# Designing a nanobody against a cyanobacterial adenylate kinase

The starting design was a nanobody modelled against adenylate kinase from Cyanobacteriota, with its long CDR3 loop making most of the contacts.

Target: MRLVILGGSGSGKSTQAQRLGRHFDIPQISTGEILREAIANYSELGRHAQPYVARGELVPDEMMIELMRLRLKKLDVVGGWILEGYPRTAFQSEELDFLLETLGQQLDWAIYLQVPQAIMVSRSLGRSLPDDQPEIVQRRVEIFYDRTIPILEYYDRRRRLLTINGDQVPEMVEQTILNLLMSAEC

Starting nanobody: EVQLVESGGGLVQPGGSLRLSCAASGRTSSIEAMAWFRQAPGQEREFVAGIVWFSGSTLYADSVRGRFTNSRDNSKNTLYLQMNSLRAEDTAVYYCAAFDEDGFQLLTSPYMADYWGQGTLVTVSS

Predicted starting complex, target first:
Amino acid sequence: MRLVILGGSGSGKSTQAQRLGRHFDIPQISTGEILREAIANYSELGRHAQPYVARGELVPDEMMIELMRLRLKKLDVVGGWILEGYPRTAFQSEELDFLLETLGQQLDWAIYLQVPQAIMVSRSLGRSLPDDQPEIVQRRVEIFYDRTIPILEYYDRRRRLLTINGDQVPEMVEQTILNLLMSAEC
Amino acid sequence: EVQLVESGGGLVQPGGSLRLSCAASGRTSSIEAMAWFRQAPGQEREFVAGIVWFSGSTLYADSVRGRFTNSRDNSKNTLYLQMNSLRAEDTAVYYCAAFDEDGFQLLTSPYMADYWGQGTLVTVSS
Repeated sequence: MRLVILGGSGSGKSTQAQRLGRHFDIPQISTGEILREAIANYSELGRHAQPYVARGELVPDEMMIELMRLRLKKLDVVGGWILEGYPRTAFQSEELDFLLETLGQQLDWAIYLQVPQAIMVSRSLGRSLPDDQPEIVQRRVEIFYDRTIPILEYYDRRRRLLTINGDQVPEMVEQTILNLLMSAEC
Repeated sequence: EVQLVESGGGLVQPGGSLRLSCAASGRTSSIEAMAWFRQAPGQEREFVAGIVWFSGSTLYADSVRGRFTNSRDNSKNTLYLQMNSLRAEDTAVYYCAAFDEDGFQLLTSPYMADYWGQGTLVTVSS
């Protein structure tokens, strides 16, 4: 099972990635984990990526795809994986599909955890509601939708999108995902 | 979800020092970076200092370099900001921000933060 998890801040995507990883006995992979491993192993790509991470800058897409290729060739992911934090654009979605084709693989599902916009704003602001919503949190939500809608369209056109109601307790969200995965015929 | 709570703000004279704390709770394993931002009345929220969690790399705005120091306590999931040689221009509400997979590589942008604290007021006045 090879899955991508999509969702905004407060959607519960990391919780569900962990739950699905335990259910299928497959690794949860993130861009942070990939970068951390490459840098810790003192690999050539890790040494080239390290300055970008140290300056708080994006690792170039070409470098990130190669790091991803190296990660997806490891023995611990032979049975599948759950990917979080990538892709973040429709272009990256297409790059991921090309990478998987070169590995003789394909994505099974992109899982989108959908929550109402008000929930994303509320969870981003923490324990209390502000007297007025900060412009920054609203802009963050706008950026999320602007990036995410094209990704959803990309996977939906390829019949690889599952949209899940993320506004439920974590156990119900997990069960909803598992039910859809079973009915979708792997 | 992640919750952030700032503390340590207050009134201090120019040249004084303060230590801010930001405690993270909830799903803290999702945090890839944390940062301090500040906002003075009528101004935009600006980056102050940040840390990439897994590498410990720190980044400072030019206006605070040499005066402010980030540090962390991994066992308590707490970010600290030691502010020395405070100036009137440092007067602001200081916000803690956390970044997950979606934004940690752009930790200097307030628009890329996934979670915010409520803020703590720092006033530098004689």

Both chains are numbered sequentially, without an antibody numbering scheme. All structures and effects on binding come from computation, not experiment.

In CDR3, D100 and D102 formed salt bridges with target K13, E101 hydrogen-bonded to target T31, and Q105 paired backbones with target E57. Farther along, Y111 and D114 met the target helix carrying I136 and R140. F104 and CDR2's F54 both rested on target L35, while CDR1's R27 reached target T15.

Each variant was made from, and compared with, the best design so far, called the reference. Mutations always refer to the nanobody.

## Around target K13 and T15

D102->E/P110->R was predicted to boost binding and became the reference. D102's salt bridge with target K13 gave way to faint contacts from the longer glutamate, while R110 lay against target I136 as proline had. These contacts do not explain the gain.

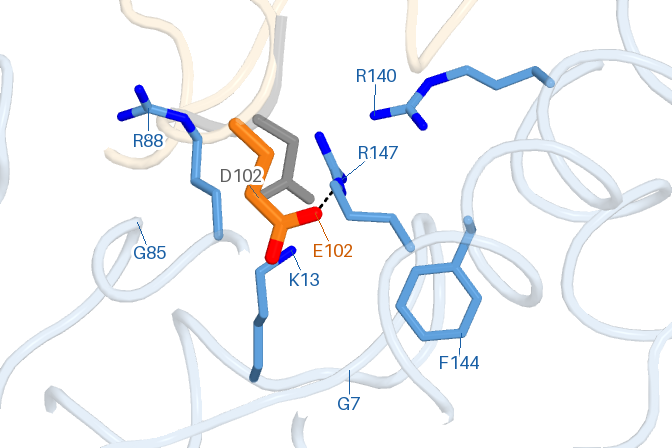
D102->E near target K13, R88 and R140, with the old side chain gray, the new one orange and target residues blue. Each close-up shows one of several predicted models, with close polar atoms joined by dashes; the text follows the consensus of the predictions, so the two can differ.

R27->W/F54->L underperformed badly in silico, and the model could not place it reliably. R27 had hydrogen-bonded to target T15, and F54 had covered target G32, L35 and R36. Either losing the flexible polar arm or shrinking the ring could have been responsible.

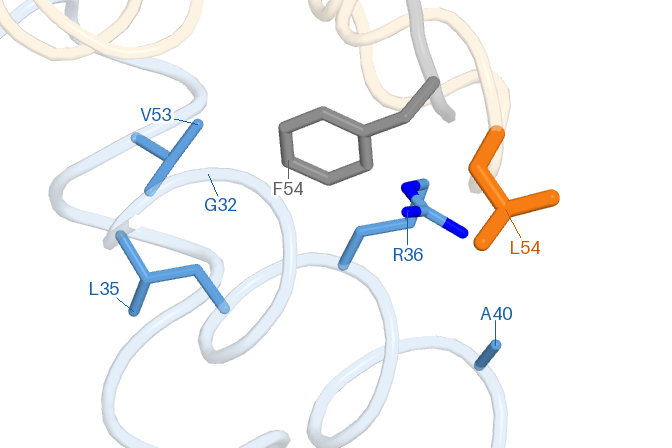
F54->L beside target G32, L35 and R36.

D100->Y/A113->D was far less likely to bind, by the model, and also lacked a trustworthy pose. Tyrosine could not reproduce D100's salt bridge with target K13, and aspartate put a charge where A113 had only grazed target R140. Their effects could not be separated.

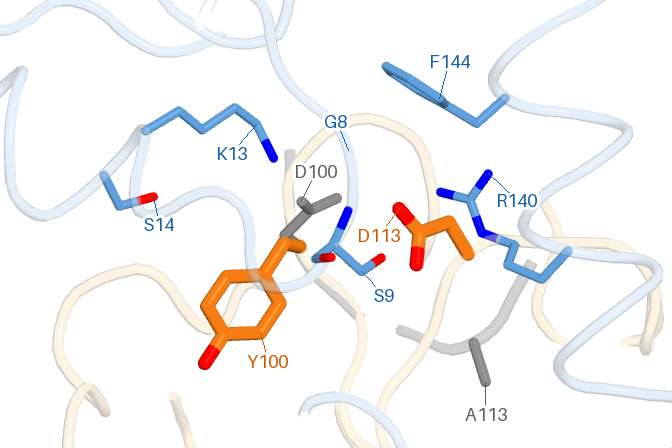
D100->Y/A113->D overlaid on the reference pose, near target S9, K13 and R140.

## The target surface from G32 to L58

S55->A/L106->E outperformed the reference in silico and replaced it. S55 had lacked a stable partner, whereas A55 nestled against target V53 and A54 and made a backbone hydrogen bond to target Q50. L106 had touched target L58; E106 formed a salt bridge with target R147. The pose also shifted: F54 reached target I39, and E102 paired with target K13 as D100 let go. Better nonpolar fit and charge pairing may both have contributed.

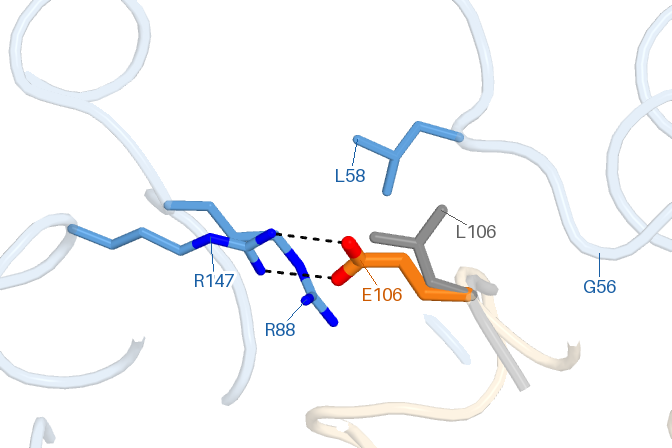
L106->E among target L58, R88 and R147.

F104->K was predicted to diminish binding sharply. The ring had lain on target G32 and L35, while lysine brought a positive charge close to target R36. F54 also lost its hold on target L35, I39 and V53. This lone mutation suggested that repulsion and lost nonpolar cover unsettled the whole patch.

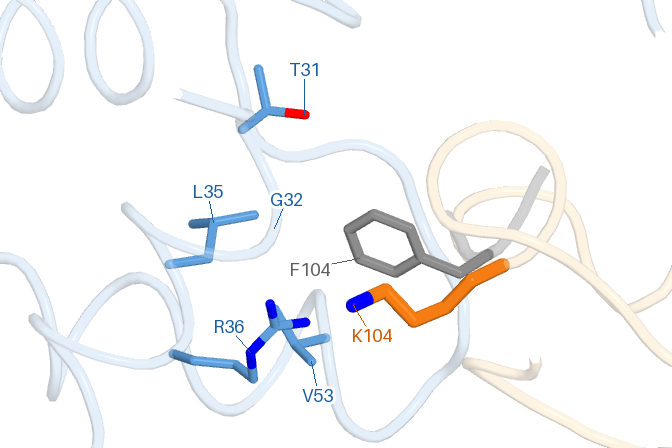
F104->K near target G32, L35 and R36.

F54->G/L59->W was predicted to be very harmful. F54 had spanned target L35, R36, I39 and V53, but glycine only brushed R36, and neighboring A55 lost its contacts. W59 still met target R55 as leucine had, making the missing ring the likelier cause.

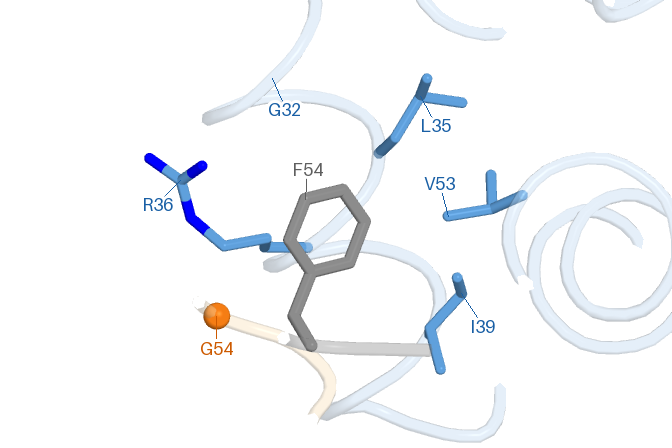
F54->G facing target L35, R36, I39 and V53.

## The edges of the interface and target T31

A55->S/Y111->F underperformed in silico. F111 preserved the tyrosine's contacts, including those with target I136, R139 and I143, whereas serine gave up A55's contacts with target Q50, V53 and A54. That pointed toward position 55, where a methyl group plausibly suited the nonpolar surroundings better than a hydroxyl.

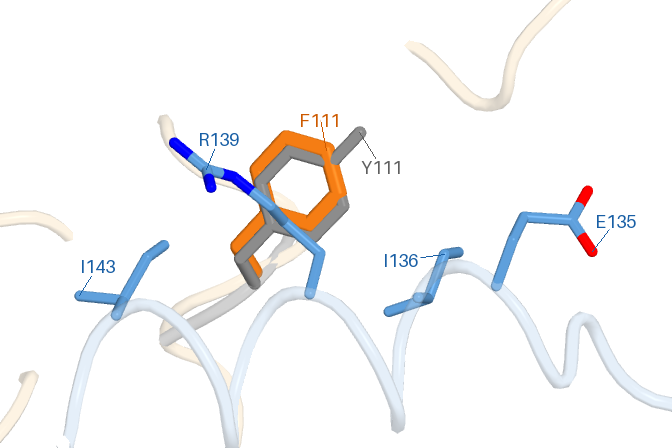
Y111->F against target I136, R139 and I143.

E101->D was predicted to be harmless but offered no gain, so glutamate stayed. The shorter acid lost contact with target G85, yet kept hydrogen bonds to target T31 and G32 and added one to target S30. Either carboxylate apparently satisfied this polar site.

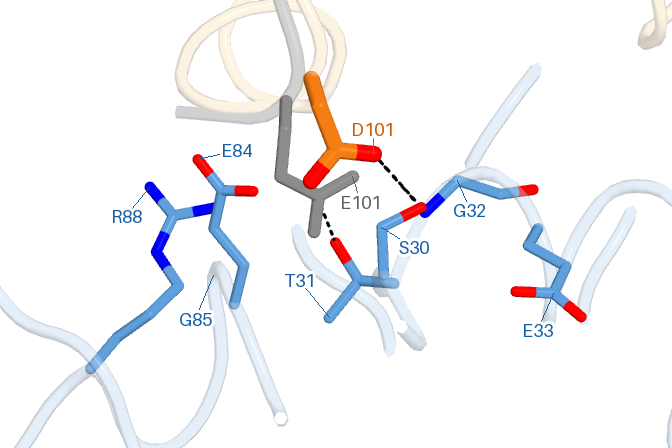
E101->D beside target S30, T31 and G32.

L107->F was predicted to be helpful and was carried forward. Leucine had scarcely reached target G56, but phenylalanine lay across target A54, R55 and G56. A broad, flat ring probably suited this stretch, where small side chains leave the backbone accessible.

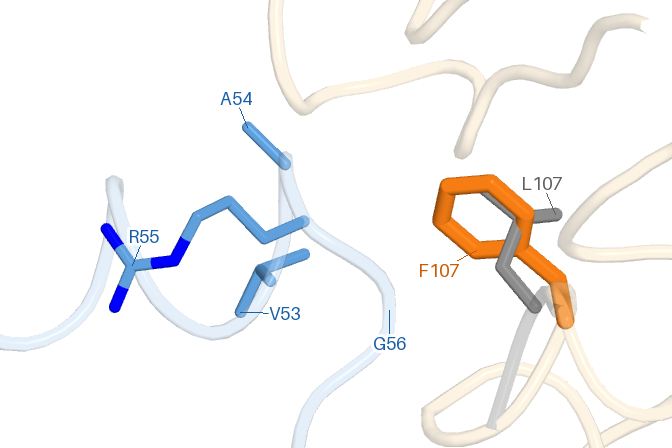
L107->F alongside target A54, R55 and G56.

## Target R140 and its neighbors

By the model, M112->I/A113->D was much less likely to bind. M112 had stretched along target R140, I143 and R147, with a backbone hydrogen bond to R140. The shorter, branched isoleucine merely grazed R147, and A55's distant contacts vanished too. D113, like alanine, hardly met target R140. Losing methionine's reach was a plausible cause, but A113->D had now appeared in two poor variants and remained suspect.

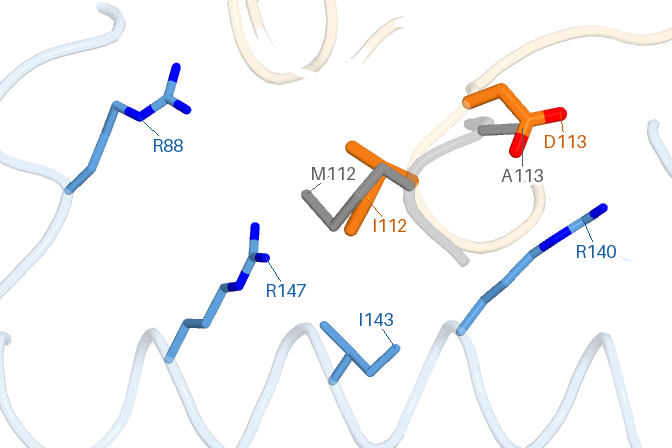
M112->I/A113->D near target R140, I143 and R147.

R110->I/D114->H left predicted binding about the same and was not kept. Isoleucine took over arginine's contact with target I136. Histidine retained a hydrogen bond to target S9 but lost D114's backbone bond to target S124 and its salt bridge with target R140. Neither nanobody charge seemed essential in this combination.

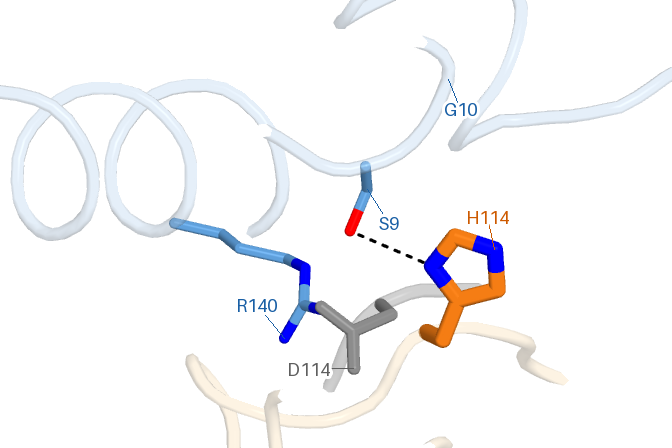
D114->H near target S9, G10 and R140.

## Target L35 and the A54 to G56 stretch

S30->T/F104->L was predicted to diminish binding. In CDR1, T30 only skimmed target S14, where serine had made no lasting contact. L104 barely reached target G32 and L35, which the ring had covered, and F54 slipped off target L35 and V53. Together with the lysine result, this suggested that position 104 needed aromatic bulk as well as nonpolar character.

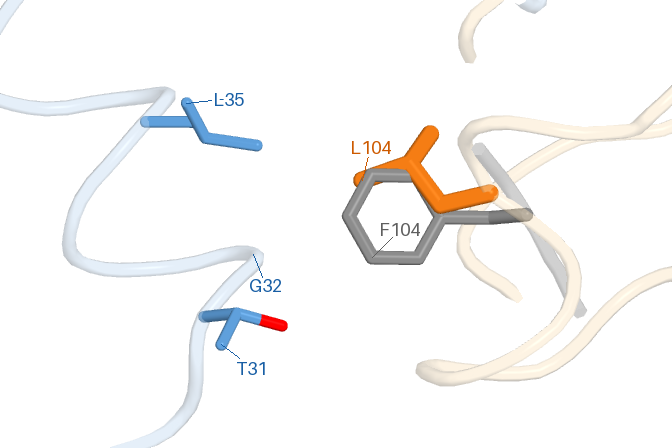
F104->L near target T31, G32 and L35.

F107->Y/A113->V performed on a par with the reference in silico and was set aside. Tyrosine kept the ring's contacts and added a hydrogen bond to target A54's backbone, while V113 remained marginal, as alanine had been. An extra hydrogen bond need not help, since its partners must give up bonds to water.

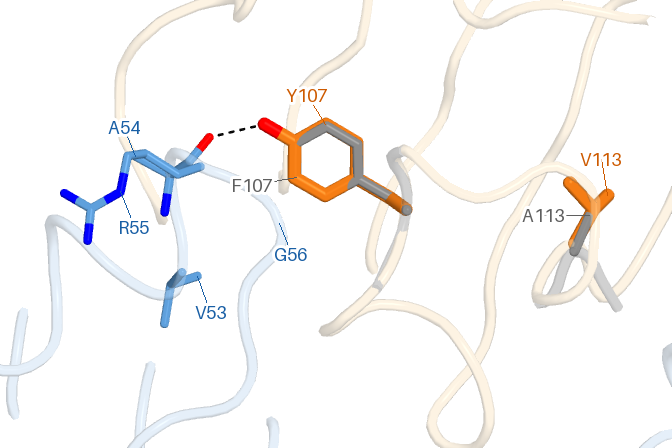
F107->Y from F107->Y/A113->V, beside target A54, R55 and G56.

L59->F was predicted to be neutral, so leucine remained. Both side chains leaned on target R55, and the ring found no additional partner.

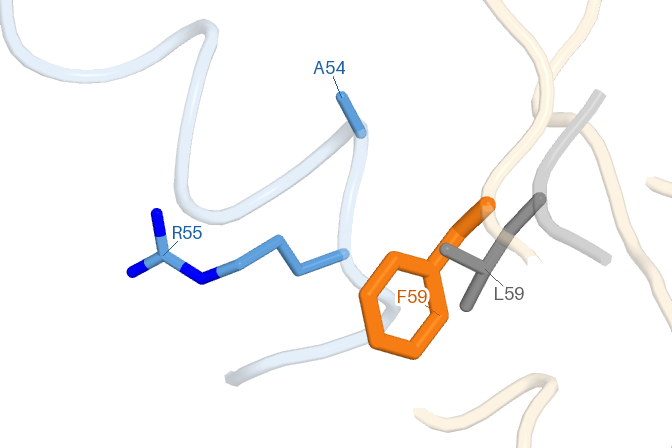
L59->F next to target A54 and R55.

## CDR2 and the flanking CDR3 contacts

The model rated V52->L/Y115->R far less likely to bind. L52 still touched target V53, as valine had, but F54 lost target L35, I39 and V53. Y115 had rested on target R123, whereas R115 just brushed target S124. Leucine may have crowded F54, or arginine may have fitted poorly on a positively charged surface.

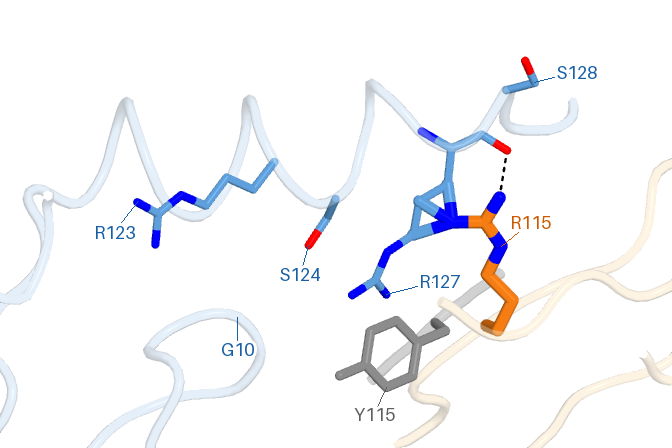
Y115->R near target R123, S124 and R127.

F54->N/T108->N was predicted to weaken binding greatly. Of F54's broad footprint, the small polar N54 retained only target R36, and A55 again came away. Position 108 stayed barely in contact with target R55 and G56, so the ring's removal was the more probable cause.

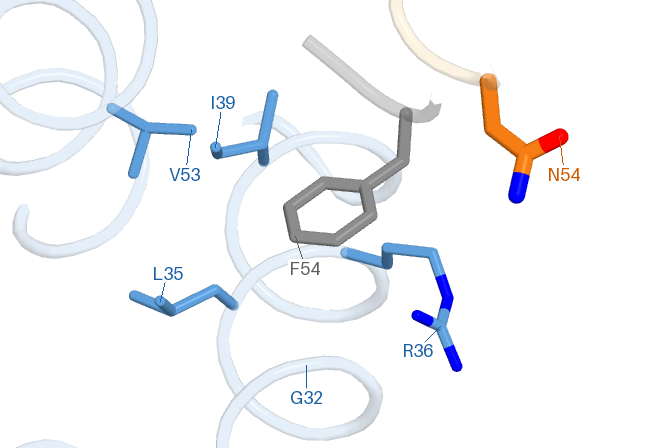
F54->N facing target L35, R36, I39 and V53.

F54->E/E101->S was predicted to be harmful. E54 likewise kept only target R36, leaving the ring's nonpolar partners behind. S101 made a backbone hydrogen bond to target T31 but lost the rest of the glutamate's network. Either loss could have mattered.

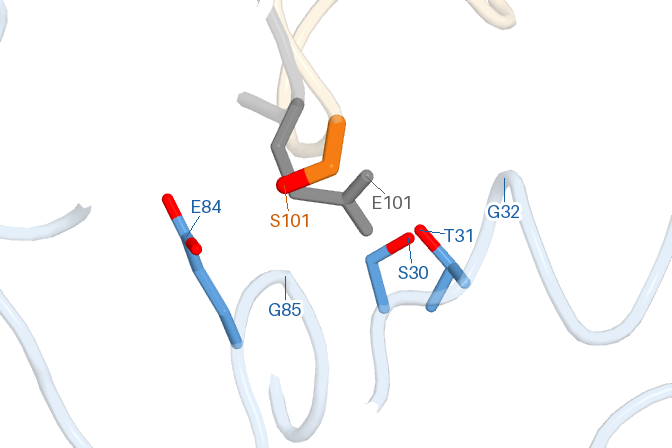
E101->S near target S30, T31, G32 and G85.

D100->T/F107->M underperformed the reference in silico. Threonine dropped D100's hydrogen bond to target S9, and methionine touched target G56 without covering A54 and R55 as the ring had. This fitted an aromatic preference at 107, though D100->T may have shared the blame.

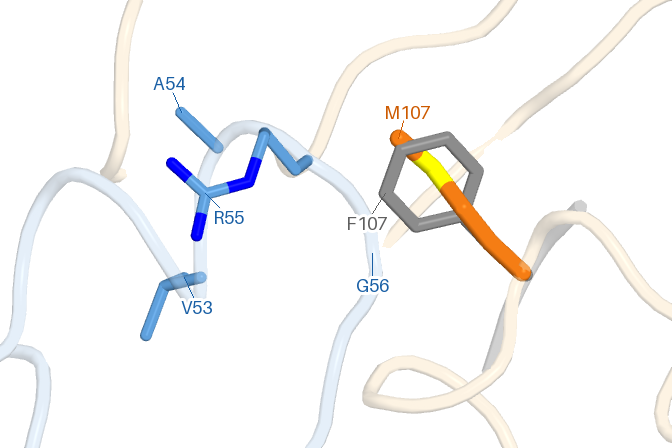
F107->M beside target A54, R55 and G56.

## The whole interface

The best design carried S55->A/D102->E/L106->E/L107->F/P110->R. It far outperformed the start in silico, with a confidently modelled interface.

Final nanobody: EVQLVESGGGLVQPGGSLRLSCAASGRTSSIEAMAWFRQAPGQEREFVAGIVWFAGSTLYADSVRGRFTNSRDNSKNTLYLQMNSLRAEDTAVYYCAAFDEEGFQEFTSRYMADYWGQGTLVTVSS

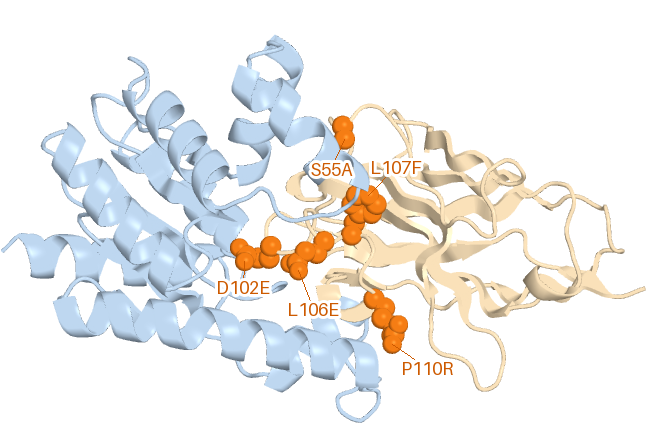
The final complex, with the target pale blue, the nanobody pale orange and side chains that differ from the start as orange spheres.

The predictions favored aromatic cover of the target's G32 to G56 surface: F104 over G32 and L35, F54 reaching across to I39 and V53, and phenylalanine or tyrosine at 107 over A54 to G56. Only at 104 and 107 did single mutations isolate the effect. Beside F54, they favored a small nonpolar A55.

The favored design also placed acids at polar and basic sites: glutamate or aspartate at 101 for target T31, E102 for target K13, E106 for target R147, and D100 near target S9. Y111 and the long, flexible M112 lined the target helix from I136 to R147. Positions 59, 110 and 114 tolerated the alternatives tried in the later, improved references.

The predictions argued against a positive charge at 104 near target R36, and against smaller or polar replacements for F54 and F104. With less certainty, because the mutations came in pairs, they also disfavored R27->W, V52->L, M112->I, A113->D and Y115->R.